The nanobody studied here covers a patch of loops and short stretches of strand on a bacterial Rieske domain-containing protein. Exposed hydrophobic side chains lie there among acidic and basic ones.

Target sequence: MKPKPGGAGAEGGPLPEVQLVRRRLVTASVLGCLGVNFLMFLRFFFPRALFEPKTIFNVGYPSDYGFGVDEKYKQAYRIWVVRNAEGLVAIYARCTHLGCTPNWNAAENKFKCPCHGSGYDSEGVNVEGPAPRPMDRARIELLPTGEIQVDTSVLYQFGNWDDPGSIVRV

Starting nanobody: QVQLVESGGGLVQPGGRLRLSCAASGFTFGISIMQWYRQSPGTERELVAAITSNGRYTDYGDSVKGRFTISRDNAKTTVYLEMNSLKPEDTATYYCSARQDGYRYWGRGTQVTVSS

Backbone model:
């Protein structure tokens, strides 16, 4: 038997069993807080692996696109699909000045960057403001299934717009 | 009728220079991208230089960077290629090309020969 005489010296203090409950509640709260912080810590180290956007994705069929600028995939994948007389290109929606996302202004037939006033024509060629060069085009190809696939990890600058991977001819 | 007419080609010694011109008509020159291509016998046509519609940006093939300069004069509807420090490897037929709203046009070409 292990009698503990410590309770005899606790003048006006809570009963021993109440002190035990308080200690267990404090301990559980501390462990819970540490556990939550550990999970938040793990999430902080892995957000890149869990939340990195796809760079390769399908954007439907050529028949889905009329002439002009399509904005359907701008928010999700940061591209415009543009149909012209030659075919379909994917313009990467990044201003070549400092990397802001331009907006398509159909009334002016231009992409307009809100950050510093850069403007680009419907083909992505810089025509006004501080942007130093045309916007890049992403890799675009027609799959054997007939679907269009875009890969934003492969970008073509102005001098490379003749690359077969920069256009789907239709 | 779209026309692109190149001129200024010829025979030149290594280290020499030439200036090519391409006179354009029959389309809206001021909104077009203009390009120079070249093709040597037994090779595929390659991009030499490109210039945006208002001339604000130019780009060049790796083998000609620092030696060639593309420019345009929208009032004269003409694009130029200034070729300096010419090498035998630059021997080719040079073609002017225009791109506008996805349409593509070609000139007939002008011969440049660099040899001793």

All structures and binding effects described here are predicted by computation; none is measured in the laboratory. Nanobody numbering is sequential along the chain.

Initially, the binder's Ile33 in CDR1 and Ala50, Thr52 and Tyr57 in CDR2 gather around the target's Phe158. In CDR3, Arg99 and Arg104 form salt bridges with acidic target residues.

The first candidate combines Ser53 to Leu, Tyr57 to Gln, Asp59 to Asn and Arg99 to Asp. With these in place, predicted binding falls sharply, and no reliable pose emerges. Tyr57 had rested on the target's Arg133, Pro134 and Phe158, while Arg99 paired with its Glu86 and Asp162. Losing the ring and facing acids with an acid may both be costly, but the four swaps cannot be judged separately.

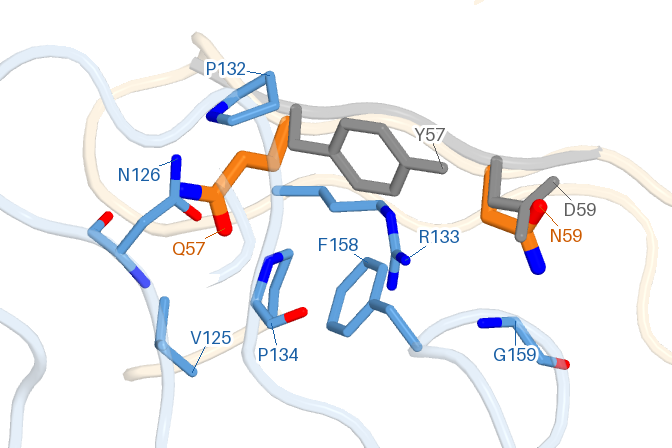
Tyr57 to Gln and Asp59 to Asn, overlaid on the earlier pose near target Arg133, Phe158 and Gly159, with old side chains gray, new ones orange and target residues blue. These views use one predicted model apiece and draw its polar contacts as dashes; the text counts only contacts that most of the models share.

Swapping Thr52 to Met gives a much weaker predicted binder. Threonine fits against the target's Val125, Pro134 and Phe158; methionine trades Pro134 for Trp161, and the nanobody docks differently. The longer side chain probably lacks room in the original arrangement.

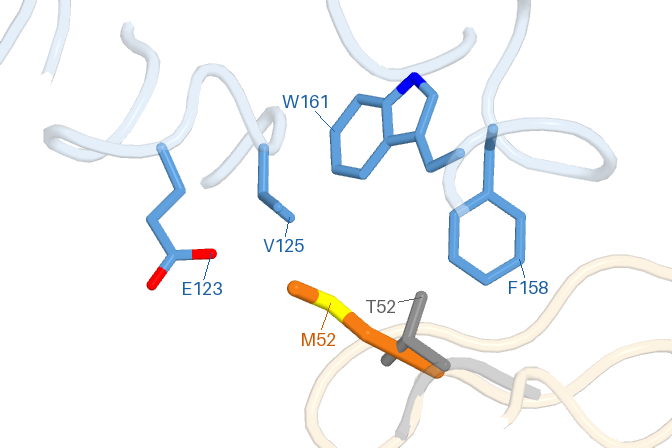
Thr52 to Met near target Val125, Phe158 and Trp161, with the old binder overlaid on the new pose.

The expected effect of Gly102 to Arg on affinity is strongly detrimental. The glycine backbone hydrogen-bonds to the target's Glu123, whereas the variant cannot be placed with confidence. Despite the nearby acid, this CDR3 position may need glycine's small size or flexibility.

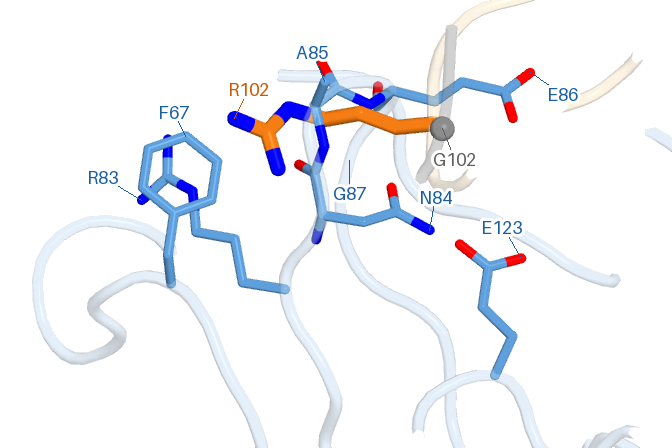
Gly102 to Arg, overlaid on the earlier pose beside target Ala85, Glu86 and Glu123.

With Arg56 to Asp in CDR2, predicted binding rises. Arginine donated a hydrogen bond to the backbone of the target's Gly129, while aspartate only grazes Asn126 and Pro132. These contacts do not explain the gain, although a negative charge may suit a loop lying near the target's Arg133. This candidate becomes the best design so far.

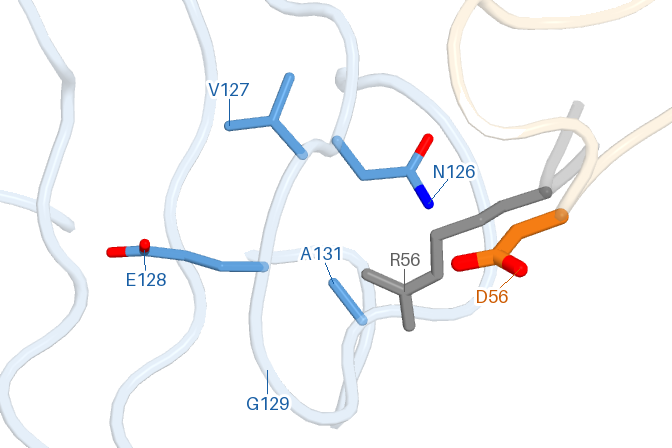
Arg56 to Asp beside target Asn126 and Gly129.

Swap Thr52 to Pro on that design, and the modelled binder ends up far weaker. Of threonine's three target partners, proline retains only Phe158. The pose shifts, Tyr57 leaves the target's Pro134, and Asp59 loses its hydrogen bond to the target's Gly159 backbone. Proline's rigid ring may reshape the loop, with nothing here to compensate.

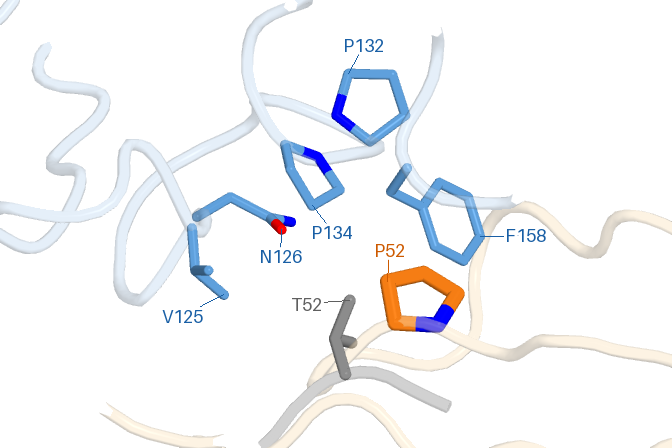
Thr52 to Pro among target Val125, Pro134 and Phe158.

For Tyr57 to Asp, the computed effect on affinity is severely unfavorable, and no dependable pose remains. Tyrosine lays a broad ring against the target's Arg133, Pro134 and Phe158. A short carboxylate presumably cannot replace that packing, even beside an arginine.

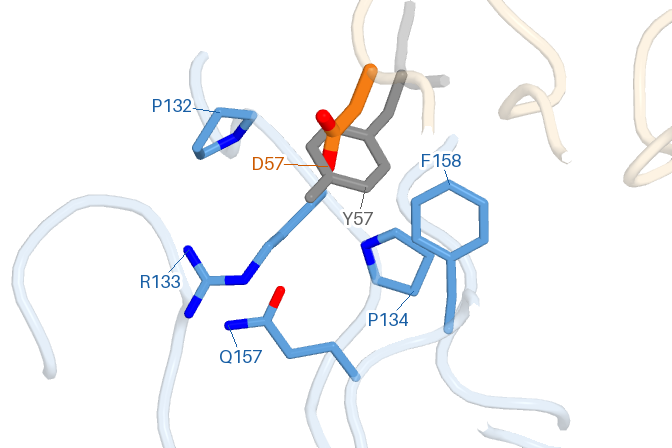
Tyr57 to Asp near target Arg133, Pro134 and Phe158.

With Gly102 to Asp, predicted binding drops steeply and the docking becomes uncertain. In the best design so far, this glycine lightly brushes the target's Asn84, Ala85, Glu86 and Glu123. Acid repulsion may contribute, but since arginine also fares badly, crowding or backbone strain is the likelier shared cause.

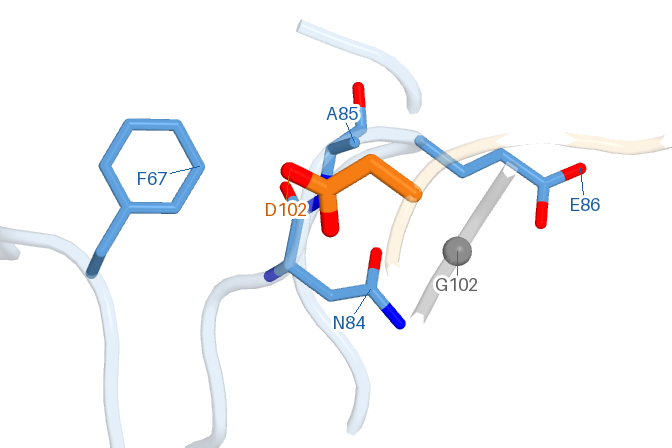
Gly102 to Asp, overlaid on the earlier pose near target Asn84, Ala85 and Glu86.

Swapping Thr52 to Ile leaves a binder predicted to perform much like the best design so far. Isoleucine branches close to the backbone, as threonine does, and meets the same target residues, Val125, Pro134 and Phe158. Shape thus seems to matter more than the hydroxyl. The swap is not carried forward.

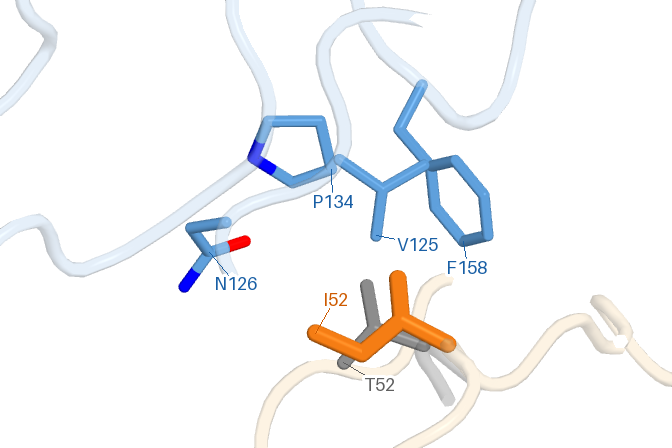
Thr52 to Ile against target Val125, Pro134 and Phe158.

The next candidate joins Ile31 to Lys, Ile33 to Leu, Thr52 to Pro and Ser53 to Thr, with a beneficial effect on expected affinity. Where Ile31 had no steady contact, lysine lies against the target's Val127, albeit near the like charge of target Lys110. Leu33 retains the target contacts with Val125, Phe158 and Trp161. Whereas Ser53 scarcely reached the target, Thr53 hydrogen-bonds to both the backbone and side chain of its Asn126.

Pro52 again touches only Phe158, and the Pro134 and Gly159 losses seen with proline alone recur. Arg99 also loses its bridge to the target's Asp162, but Tyr37, Tyr57 and Asp59 gain packing on the target's Asp162, Pro132 and Phe158, respectively. The new contacts may offset proline's cost, though no single swap can be credited. All four enter the best design so far.

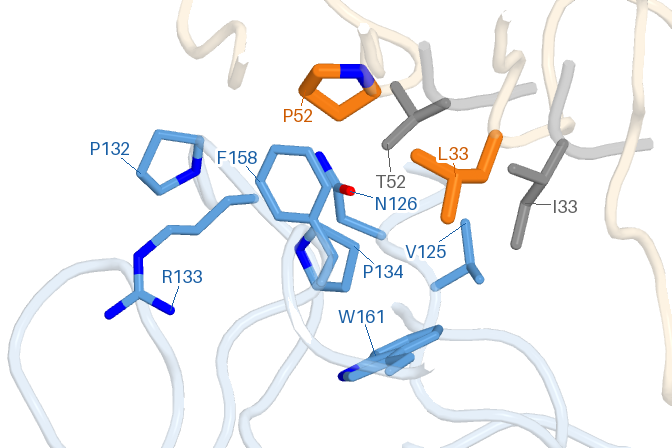
Thr52 to Pro and Ile33 to Leu near target Val125, Phe158 and Trp161.

With Pro52 to Met, modelled binding falls a long way. Proline sat against the target's Phe158, while methionine yields no credible pose. Its poor showing in both backgrounds suggests that a long side chain does not fit here.

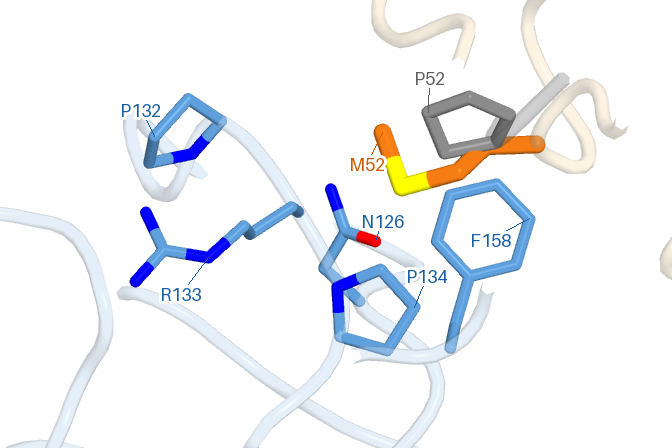
Pro52 to Met near target Arg133, Pro134 and Phe158.

Swap Asp101 to Asn in CDR3, and predicted strength is about unchanged. The backbone hydrogen bond to the target's Asp121 persists, and the like-charge pairing with that residue disappears. The repulsion apparently costs little, and the design keeps Asp101.

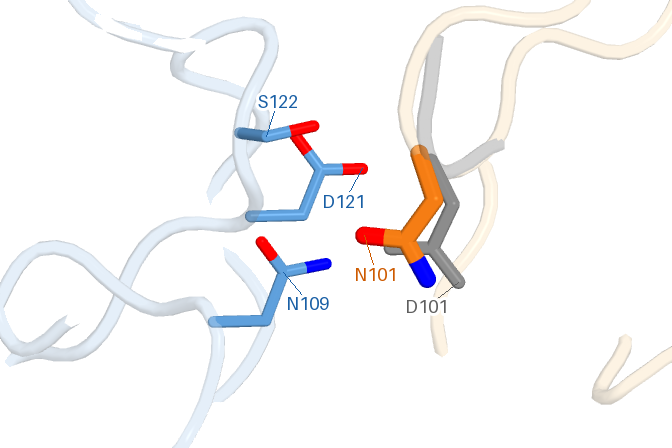
Asp101 to Asn beside target Asp121.

Together, Tyr57 to Asp, Arg99 to Asn, Gly102 to Asp and Tyr103 to Lys are expected to harm affinity greatly, and no trustworthy complex results. Arg99 had bridged the target's Glu86 and Glu123, while Tyr103 covered its Phe67 and Ala85. The aspartates at binder positions 57 and 102 each fare badly alone, so this candidate reveals little about the other two swaps.

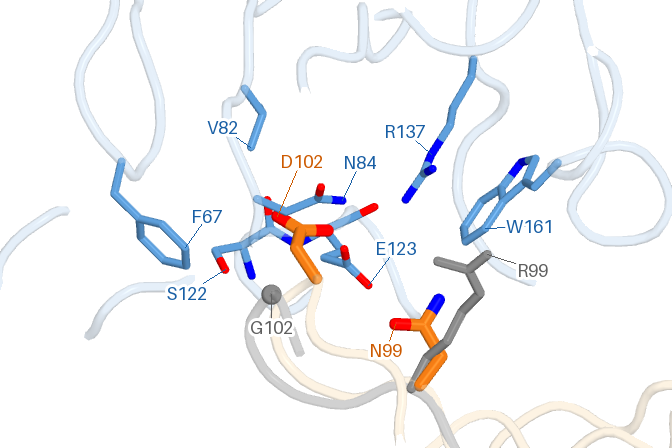
Arg99 to Asn and Gly102 to Asp, overlaid on the earlier pose near target Asn84, Glu123 and Trp161.

With Ala50 to Met, Asn54 to Met, Tyr57 to His and Gly102 to Asn, predicted binding declines drastically, leaving the pose unresolved. Ala50 had touched the target's Phe158, Asn54 had bonded to its Ala131 backbone, and Gly102 to its Ala85 backbone. Added bulk at these sites, or the smaller ring replacing Tyr57, could be responsible.

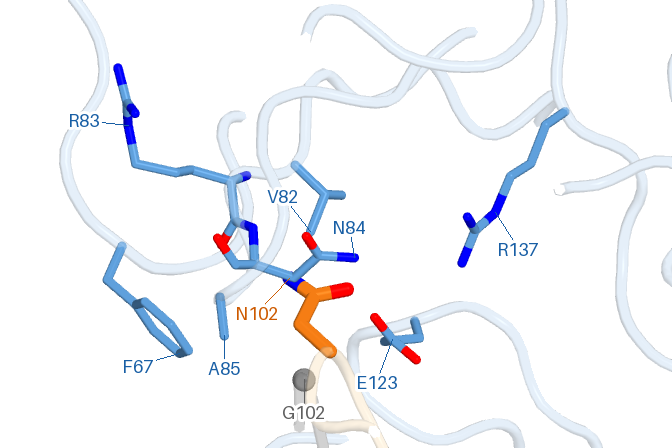
Gly102 to Asn, overlaid on the earlier pose near target Asn84, Ala85 and Glu123.

Swapping Gln100 to His in CDR3 produces a stronger predicted binder. Both side chains merely skim the target's Asp121. Elsewhere, Asp101 no longer sits charge to charge with that residue, Tyr57 leaves the target's Phe158, and Gly102 loses its bond to target Ala85. The contacts offer no clear reason for the improvement. His100 is carried forward.

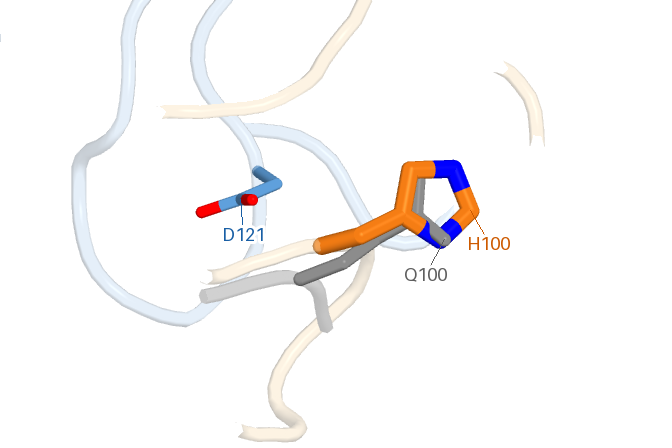
Gln100 to His beside target Asp121.

The computed effect of Leu33 to Ser on affinity is heavily detrimental, with no convincing pose. Leucine, like isoleucine before it, covers the target's Val125 and Phe158. Small, polar serine probably leaves this hydrophobic patch unfilled.

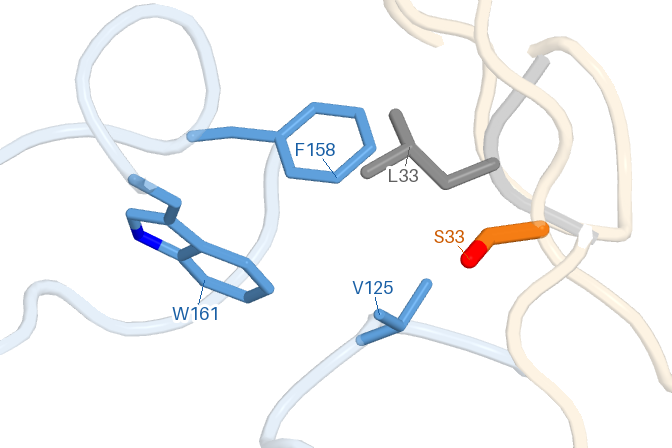
Leu33 to Ser near target Val125, Phe158 and Trp161.

The best design overall carries Ile31 to Lys, Ile33 to Leu, Thr52 to Pro, Ser53 to Thr, Arg56 to Asp and Gln100 to His. It is predicted to bind far better than the starting nanobody, through a confidently modelled interface.

Final sequence: QVQLVESGGGLVQPGGRLRLSCAASGFTFGKSLMQWYRQSPGTERELVAAIPTNGDYTDYGDSVKGRFTISRDNAKTTVYLEMNSLKPEDTATYYCSARHDGYRYWGRGTQVTVSS

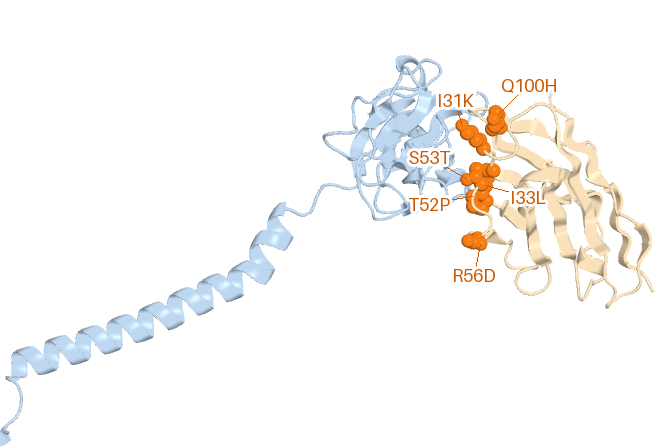
The final complex, with the target pale blue, the binder pale orange and side chains that differ from the start as orange spheres.

The predictions favor a binder that covers the target's Val125 and Phe158 with a branched hydrophobic residue at position 33, and its Pro132 and Arg133 with tyrosine at 57. Binder position 52 suits compact threonine or isoleucine, with proline succeeding only alongside swaps at 31, 33 and 53. Aspartate is preferred to arginine at 56, and histidine to glutamine at 100, for uncertain reasons. Around this core, the best model has Thr53 bonding to the target's Asn126 and both Arg99 and Arg104 pairing with its Glu86, although their separate contributions are untested. The predictions argue against methionine at binder position 52, serine at 33, aspartate at 57, and every replacement tried for Gly102.